Target, an N-acetyltransferase domain-containing protein from Porphyromonas: MTQISTSPKIQTSISATDGRIALIAGDEELGYLTFRVTPTGVALAEHTFVQPEHEGKGYAGLLAKAFFELCAQRGLRVRPICPYIKAYIHRHPELESFLEG

Starting antibody Fv: VH: EVQLVESGGGLVQPGGSLRLSCAASGFTFDDYSMSWVRQAPGKGLEWVANIYTGGSDTYYLDSLKGRFTISRDNAKNSLYLQMNSLRAEDTAVYYCARPELYSVMALDPWGQGTLVTVSS VL: DIQMTQSPSSLSASVGDRVTITCRASQGINKFLAWYQQKPGKAPKLLLYAAKYLQSGVPSRFSGSGSGTDFTLTISSLQPEDFATYYCQQSYRHPLTFGQGTKVEIK

Computed backbone of the complex, before any changes:
């Protein structure tokens, strides 16, 4: 549905131990992805959520994309706990390069 | 259809300043990180700086930090490189390029480049 | 910083030859490696990414392999349009770094 006139934007919050990536359109949060960060620089991708009324629009994919881009930016390796992120890597096998060990 | 076009190169004296621009088209500029890469005449490629999609996360080659500033204007689909305190060793063709996640941050496409010459 | 060292720096070859170029990283970069082709006066062109994946529109005579520190670009049967300079590049960690280049010249 194109009723939202502004393009969705990524907002990222990251600390030494965890982080949250949100997809925002105007004042509405469409979905989010949460992860923890180990002392050795591994991001544990734990939960991906998209509001039910916004499912099927590719938003979880945008969250996953932003997550891997952040990992590239910050030198983080990935442990995919979240089923969506596991499936995402399967669809984009080149991203296996991000996996730890 | 995806295009990157650099401009703003030219001849400048040592200690001078120059601002390079890169106009992007054919893709959703806001969704991509962007890079500057340079190549001195007859030499290899050297990464200069990256700016990530939020615009606040920037990274530079250490020797250029403090002299060069990468920035972007998403409303104008434009990438910039502000170069201050220029030195002869900064003489190069400057390329803008687009990192792509699905190529594990490889650069595609590249612009045609703009020449910066720093000479007395 | 991760240094990328290409070998050889240049080579001479004939059309139809098999050409192999190597790239070594000073520390492990997993598969965060791309290969570029550059012709005189032109911008670089992406050939391969993630060590082995062929960029769209690149002929299948190009292939790549490797992980960790040692990487190889192979041209199985050199064509006239393949005479160029080739660069590897790591995207594993800032500062991003390129190899010094390998010039492939006609024999």
């Amino acid at each position: 549905m194109t009723q939202i006139s502004t393009s969705p934007k990524i907002q990222t919050s990251i600390s030494a131990t965890d982080g949250r990536i949100a997809l925002i359109a105007g004042d509405e949060e469409l979905g989010y992805l949460t992860f923890r960060v180990t002392p050795t620089g591994v991001a544990l991708a734990e939960h991906t959520f998209v509001q039910p009324e916004h499912e099927g629009k590719g938003y979880a994919g945008l969250l996953a994309k932003a997550f891997f881009e952040l990992c590239a930016q910050r030198g983080l390796r990935v442990r995919p706990i979240c089923p969506y992120i596991k499936a995402y890597i399967h669809r984009h096998p080149e991203l296996e390069s991000f996996l730890e060990g | 259809e995806v295009q990157l076009v650099e401009s703003g190169g030219g001849l400048v004296q040592p200690g001078g300043s120059l601002r390079l621009s890169c106009a992007a088209s054919g893709f959703t500029f806001d969704d991509y990180s962007m890079s500057w890469v340079r190549q001195a005449p007859g030499k290899g490629l050297e990464w200069v700086a990256n700016i990530y999609t939020g615009g606040s996360d920037t990274y530079y080659l250490d020797s250029l930090k403090g002299r060069f500033t990468i920035s972007r204007d998403n409303a104008k689909n434009s990438l910039y490189l502000q170069m201050n305190s220029l030195r002869a060793e900064d003489t190069a063709v400057y390329y803008c390029a687009r990192p792509e996640l699905y190529s594990v941050m490889a650069l595609d496409p590249w612009g045609q480049g703009t020449l910066v010459t720093v000479s007395s | 910083d991760i240094q990328m060292t290409q070998s050889p720096s240049s080579l001479s070859a004939s059309v139809g030859d098999r050409v192999t170029i190597t790239c070594r990283a000073s520390q492990g970069i997993n598969k965060f490696l791309a290969w570029y082709q550059q012709k005189p006066g032109k911008a670089p062109k992406l050939l391969l990414y993630a060590a082995k994946y062929l960029q769209s529109g690149v002929p299948s005579r190009f292939s790549g392999s490797g992980s960790g520190t040692d990487f190889t670009l192979t041209i199985s049967s050199l064509q006239p349009e393949d005479f160029a300079t080739y660069y590897c590049q790591q995207s594993y960690r800032h500062p991003l770094t390129f190899g010094q280049g390998t010039k492939v010249e006609i024999k």

The site centers on the target's Lys65–Arg74 helix, with Arg77 and the Tyr88–Phe98 stretch alongside. H: and L: mark the antibody's heavy and light chains, each numbered sequentially; unprefixed residues belong to the target. Every structure and outcome here is a computed prediction, not a measurement.

## Design 1

The swaps are H:Pro99→Thr and H:Tyr102→Asp. The proline has no steady contact, while the tyrosine packs against Lys65, Tyr88, His92 and Leu95 and hydrogen-bonds to Tyr88. The predicted interaction is badly undermined, and no reliable pose emerges. Aspartate probably cannot fill the ring's space.

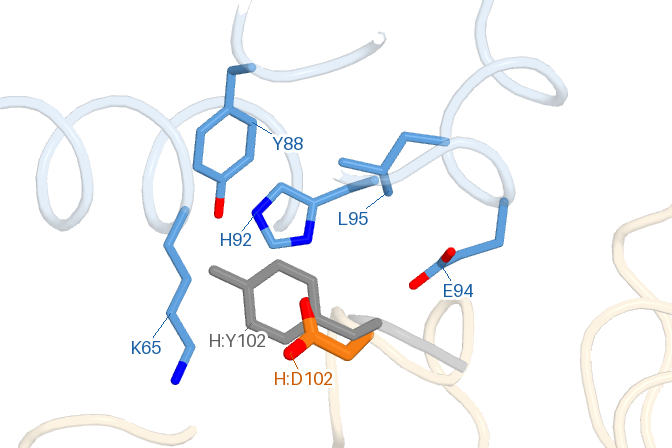
H:Tyr102→Asp near Lys65, Tyr88 and Leu95, with the old side chain gray, the new one orange and target residues blue. Here and below, any dashes link polar atoms that lie close in one sampled model; some don't hold up in repeat predictions, and the text doesn't count them.

## Design 2

Next come H:Tyr52→Arg, H:Glu100→Gln and H:Tyr102→Ala. H:Tyr52 rests on Gln73, H:Glu100 has no consistent partner, and H:Tyr102 sits by Tyr88. What follows for modelled binding is severe impairment. The placement is uncertain, but losing two contacting rings is a plausible cause.

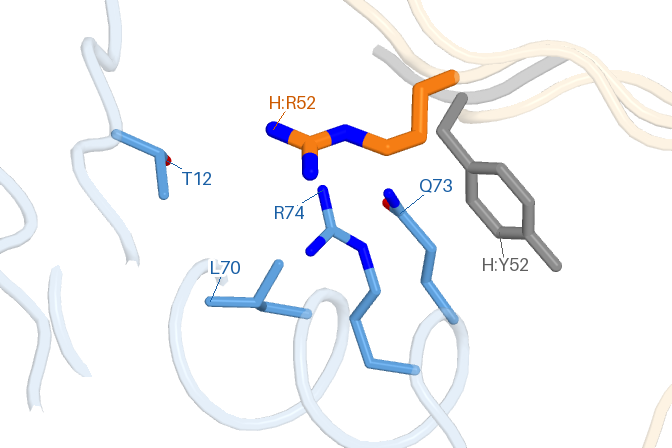
H:Tyr52→Arg overlaid on the parent's pose, near Leu70, Gln73 and Arg74.

## Design 3

H:Tyr52→Asp and H:Tyr102→Trp replace the same two rings. Predicted affinity seems far lower than the parent's, again without a dependable pose. Keeping an aromatic at H:102 is not enough in this pairing.

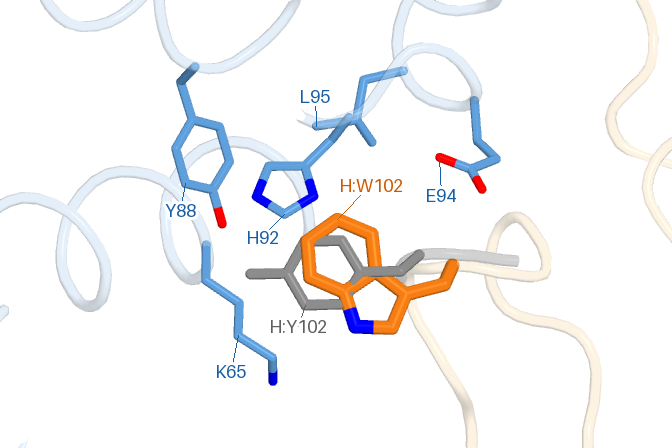
H:Tyr102→Trp near Tyr88, His92 and Leu95.

## Design 4

This design combines H:Gly54→Asp, H:Pro99→Met and L:His94→Pro. Only the histidine has a steady contact, with Gln73. Computed binding goes up, making this the parent.

H:Asp54 packs on Ile10 and hydrogen-bonds to Thr12's side chain and backbone. L:Pro94 lies against Arg74, and H:Met99 just grazes Glu69. Gripping the target strand may explain the gain, though no swap is tested alone.

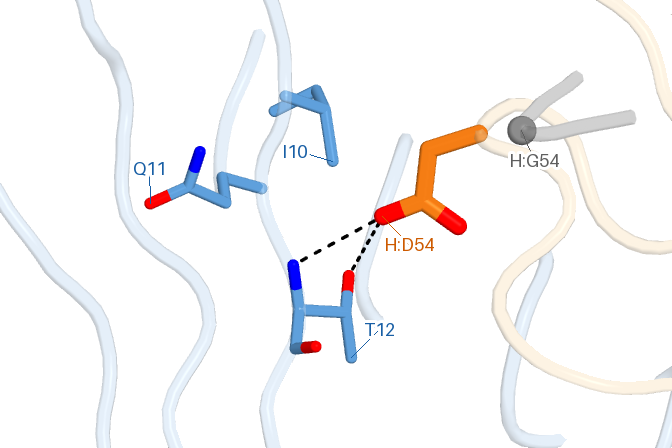
H:Gly54→Asp beside Ile10, Gln11 and Thr12.

## Design 5

The swaps are H:Ser33→Val, H:Ile51→Val and L:Arg93→Lys. The serine hydrogen-bonds to Glu69, the isoleucine brushes Gln73, and the arginine bonds to Gly75's backbone near the like-charged Arg77. The set improves predicted affinity and is carried forward.

All three new residues make only marginal contact. Less repulsion from Arg77 might help, but the contacts do not really explain the gain.

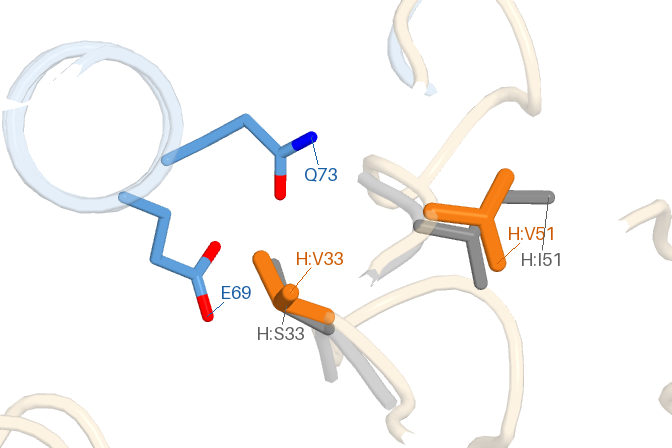
H:Ser33→Val and H:Ile51→Val near Glu69 and Gln73.

## Design 6

H:Asp54→Val and L:Phe32→Arg change the Thr12 partner and a ring that packs on Arg77, Ser97 and Phe98. The modelled interaction is strongly undermined.

H:Val54 touches Ile10 but has no polar side chain for Thr12, and a salt bridge from H:Asp30 to Lys9 disappears. L:Arg32 keeps Ser97 and Phe98 but loses Arg77, perhaps through charge repulsion.

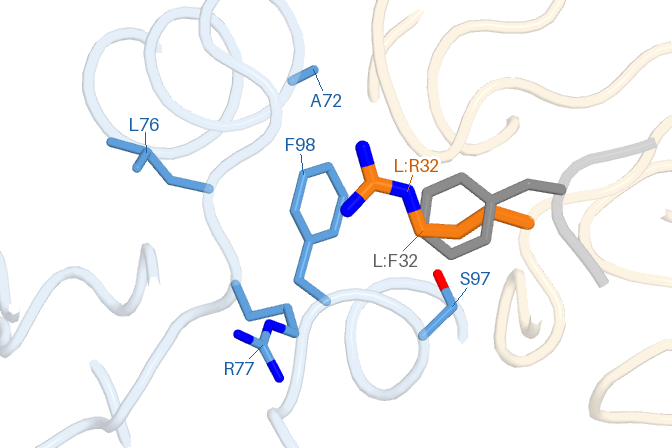
L:Phe32→Arg near Arg77, Ser97 and Phe98.

## Design 7

Here the swaps are H:Tyr52→Trp and H:Tyr102→His. In this parent, H:Tyr52 packs on Thr12, Glu69, Leu70 and Gln73 and hydrogen-bonds to Ala66's backbone; H:Tyr102 still bonds to Tyr88. The predicted result is heavily impaired binding.

H:Trp52 loses the Ala66 bond, and H:Asp54 lets go of Thr12, suggesting that the larger ring shifts the loop. H:His102 bonds to Tyr88 and Glu94 but gives up Lys65 and Leu95.

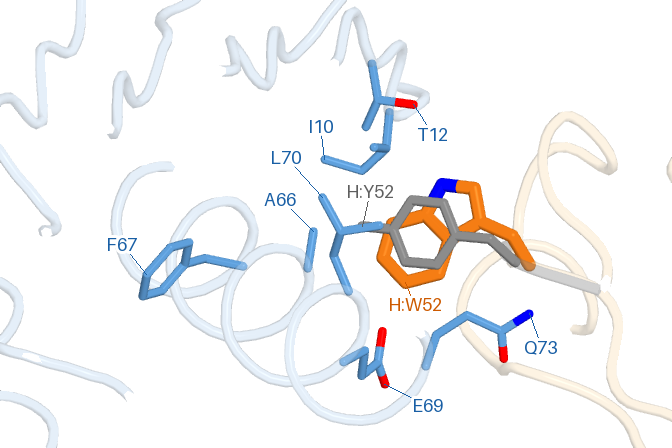
H:Tyr52→Trp among Thr12, Ala66, Glu69 and Leu70.

## Design 8

H:Asn50→Ser, H:Asp57→Glu and L:Tyr92→Phe come together. The asparagine skims Gln73, the aspartate hydrogen-bonds to Gln73 and forms a salt bridge with Arg74, and the tyrosine lies against Arg77. Computed affinity appears much lower than the parent's, with no trustworthy pose. Glutamate's extra length could spoil the polar network, but the cause is unresolved.

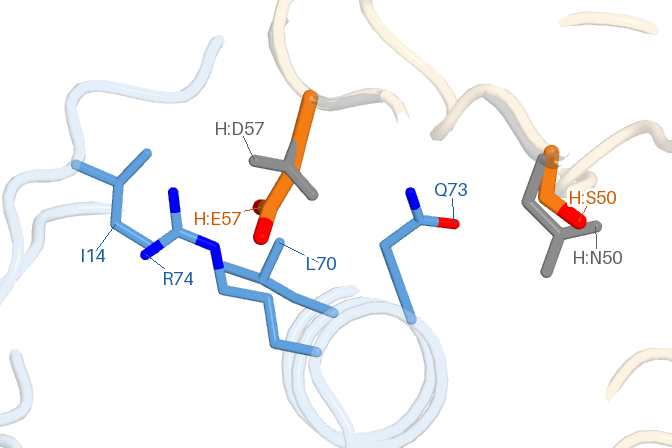
H:Asp57→Glu and H:Asn50→Ser superimposed on the parent's pose, near Gln73 and Arg74.

## Design 9

The swaps are H:Tyr32→Val, H:Val33→Pro and H:Tyr102→Arg. The first two positions lightly touch the helix around Glu69, while H:Tyr102 packs between Lys65 and Leu95. Predicted binding goes down.

H:Val32 stays peripheral and H:Pro33 packs on Glu69, but H:Arg102 only brushes Glu94. Losing the ring's packing and Tyr88 bond is the likely cost.

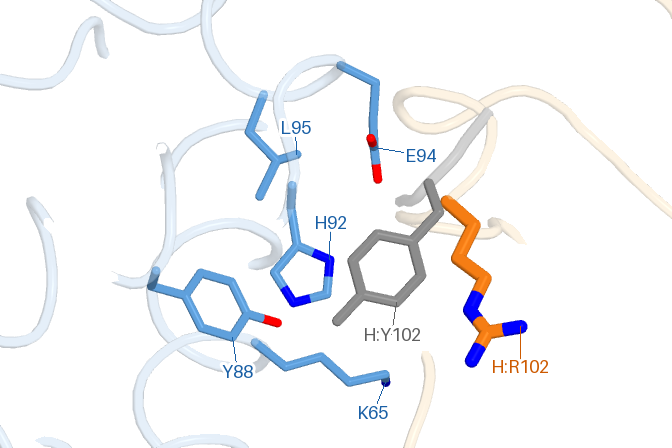
H:Tyr102→Arg near Tyr88, Glu94 and Leu95.

## Design 10

This one carries H:Ser56→Asn, H:Leu101→Tyr and L:Asn30→Ile. The serine grazes Thr12, the asparagine meets Ser97, and the leucine nestles among Lys65, Phe68, Glu69, Leu95 and Phe98. The combination greatly weakens modelled affinity and yields no convincing pose. Tyrosine may be too large and polar for leucine's mostly hydrophobic pocket.

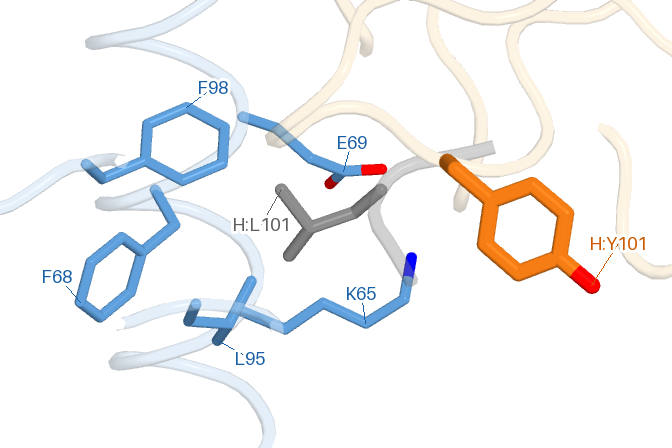
H:Leu101→Tyr placed on the parent's pose, among Phe68, Leu95 and Phe98.

## Design 11

H:Tyr52→Ala, H:Tyr102→Phe and L:Pro94→Ser alter the residues that contact Ala66, Tyr88 and Arg74, respectively. With these swaps, the predicted interaction suffers badly.

H:Ala52 hardly reaches Gln73, and H:Asp57 loses its bonds there. H:Phe102 still packs but lacks the hydroxyl for Tyr88, while L:Ser94 bonds to Gln73's backbone. The space vacated at H:52 probably matters, though the effects cannot be separated.

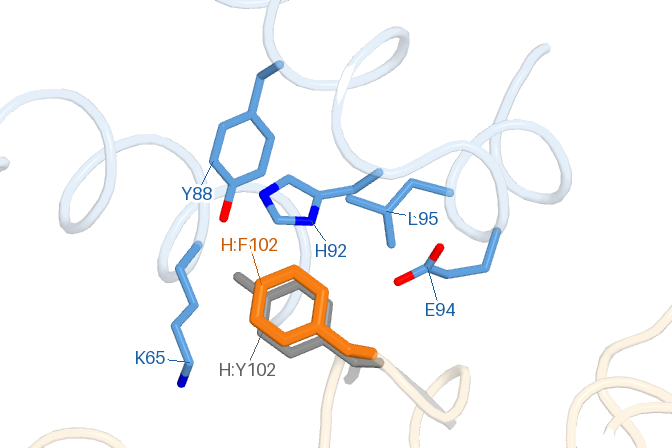
H:Tyr102→Phe beside Lys65, Tyr88 and His92.

## Design 12

The swaps are H:Val51→Ile, L:Lys93→Asn and L:Pro94→His. The old residues skim Gln73, skim Gly75 and pack on Arg74, respectively. A large impairment is predicted.

The first two contacts stay faint, and L:His94 trades Arg74 for packing and a hydrogen bond at Gln73. Proline may help shape the loop, but the contacts hardly account for so large a drop.

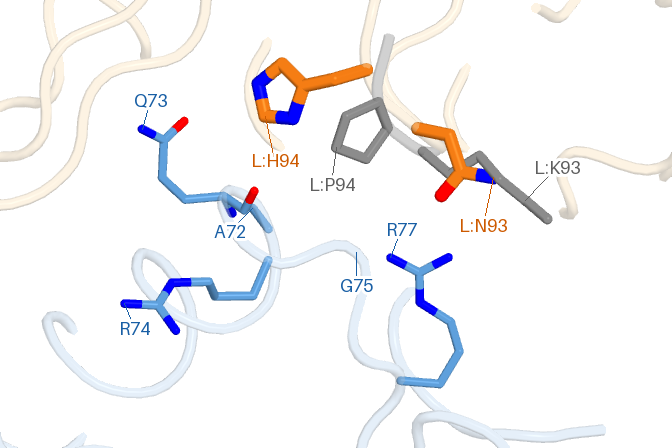
L:Pro94→His and L:Lys93→Asn near Gln73, Arg74 and Gly75.

## Design 13

H:Tyr52→Asn and L:Pro94→His replace the ring between Thr12 and Leu70 and the proline on Arg74. Expected affinity is far below the parent's.

H:Asn52 retains only a glancing touch on Gln73, L:His94 again turns to Gln73, and H:Asp54 loses both Thr12 bonds. That loss recurs, wholly or partly, with tryptophan and alanine at H:52, suggesting that tyrosine positions the loop.

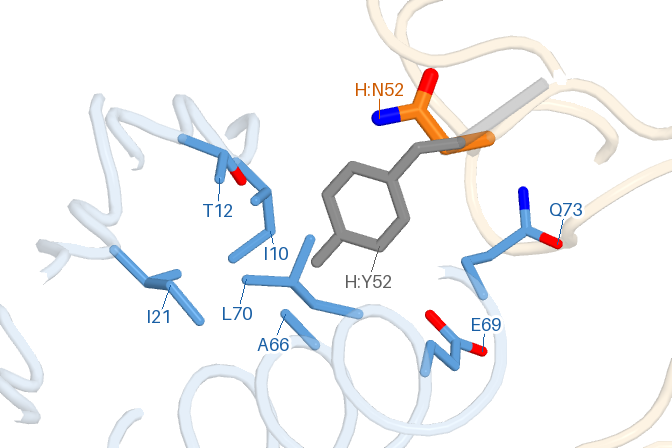
H:Tyr52→Asn near Thr12, Ala66 and Leu70.

## Design 14

The swaps are H:Thr53→Arg and H:Tyr59→Val. The threonine brushes Ile10 and Glu69, and the tyrosine brushes Gln73. Modelled binding goes up, and this becomes the parent.

H:Arg53 packs on Ile10 and forms a salt bridge with Glu69, plausibly outweighing repulsion from nearby Lys65. H:Val59 remains marginal, while H:Asp57 gains packing on Leu70.

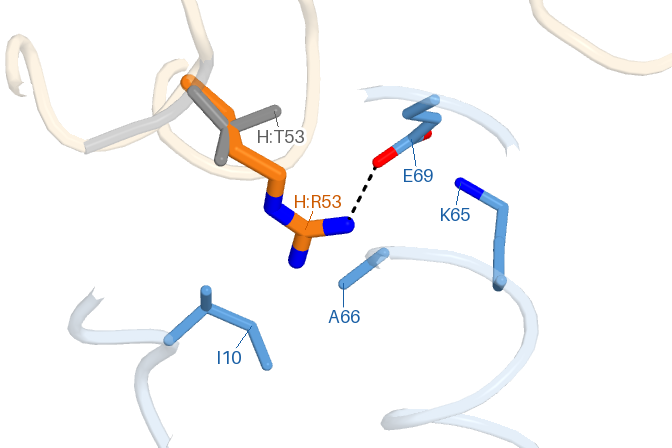
H:Thr53→Arg near Ile10, Lys65 and Glu69.

## Design 15

H:Asp31→His, H:Arg53→Ile and L:Phe32→Trp change a light contact with Lys65 and Glu69, the Glu69 salt bridge, and the ring against Arg77, Ser97 and Phe98. Together they sharply weaken predicted affinity, leaving no credible pose. Isoleucine cannot form the salt bridge, and tryptophan may crowd its site.

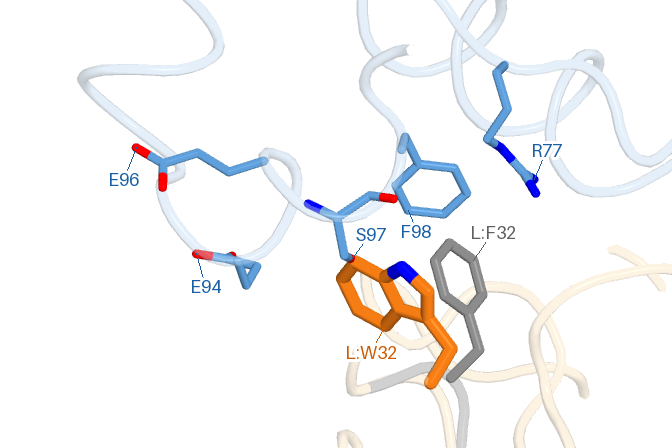
L:Phe32→Trp laid over the parent's pose, near Arg77, Ser97 and Phe98.

## What the predictions favor

Design 14 is the best overall, with a confidently modelled interface and much better predicted binding than the start. It carries H:Ser33→Val, H:Ile51→Val, H:Thr53→Arg, H:Gly54→Asp, H:Tyr59→Val, H:Pro99→Met, L:Arg93→Lys and L:His94→Pro.

Final sequence: VH: EVQLVESGGGLVQPGGSLRLSCAASGFTFDDYVMSWVRQAPGKGLEWVANVYRDGSDTVYLDSLKGRFTISRDNAKNSLYLQMNSLRAEDTAVYYCARMELYSVMALDPWGQGTLVTVSS VL: DIQMTQSPSSLSASVGDRVTITCRASQGINKFLAWYQQKPGKAPKLLLYAAKYLQSGVPSRFSGSGSGTDFTLTISSLQPEDFATYYCQQSYKPPLTFGQGTKVEIK

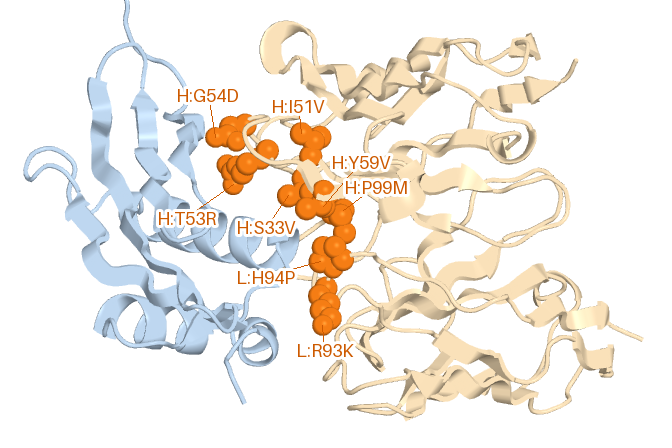
The final complex, with the target pale blue, the binder pale orange and side chains changed from the start as orange spheres.

Since swaps always come in groups, preferences at single positions are inferences. The predictions favor tyrosines at H:52 and H:102, which combine packing with hydrogen bonds to Ala66 and Tyr88. They favor hydrophobic contacts of moderate size on the Phe98 patch, from H:Leu101 and L:Phe32, and packing on Arg74 and Arg77 from L:Pro94 and L:Tyr92.

Around that core, the favored designs offer matched polar partners: H:Asp30 for Lys9, H:Asp54 for Thr12, H:Arg53 for Glu69, and H:Asp57 for Gln73 and Arg74. Avoid replacing either heavy-chain tyrosine, even with another aromatic, and be wary of enlarging H:101 or L:32, lengthening H:57, or putting positive charge beside Arg77.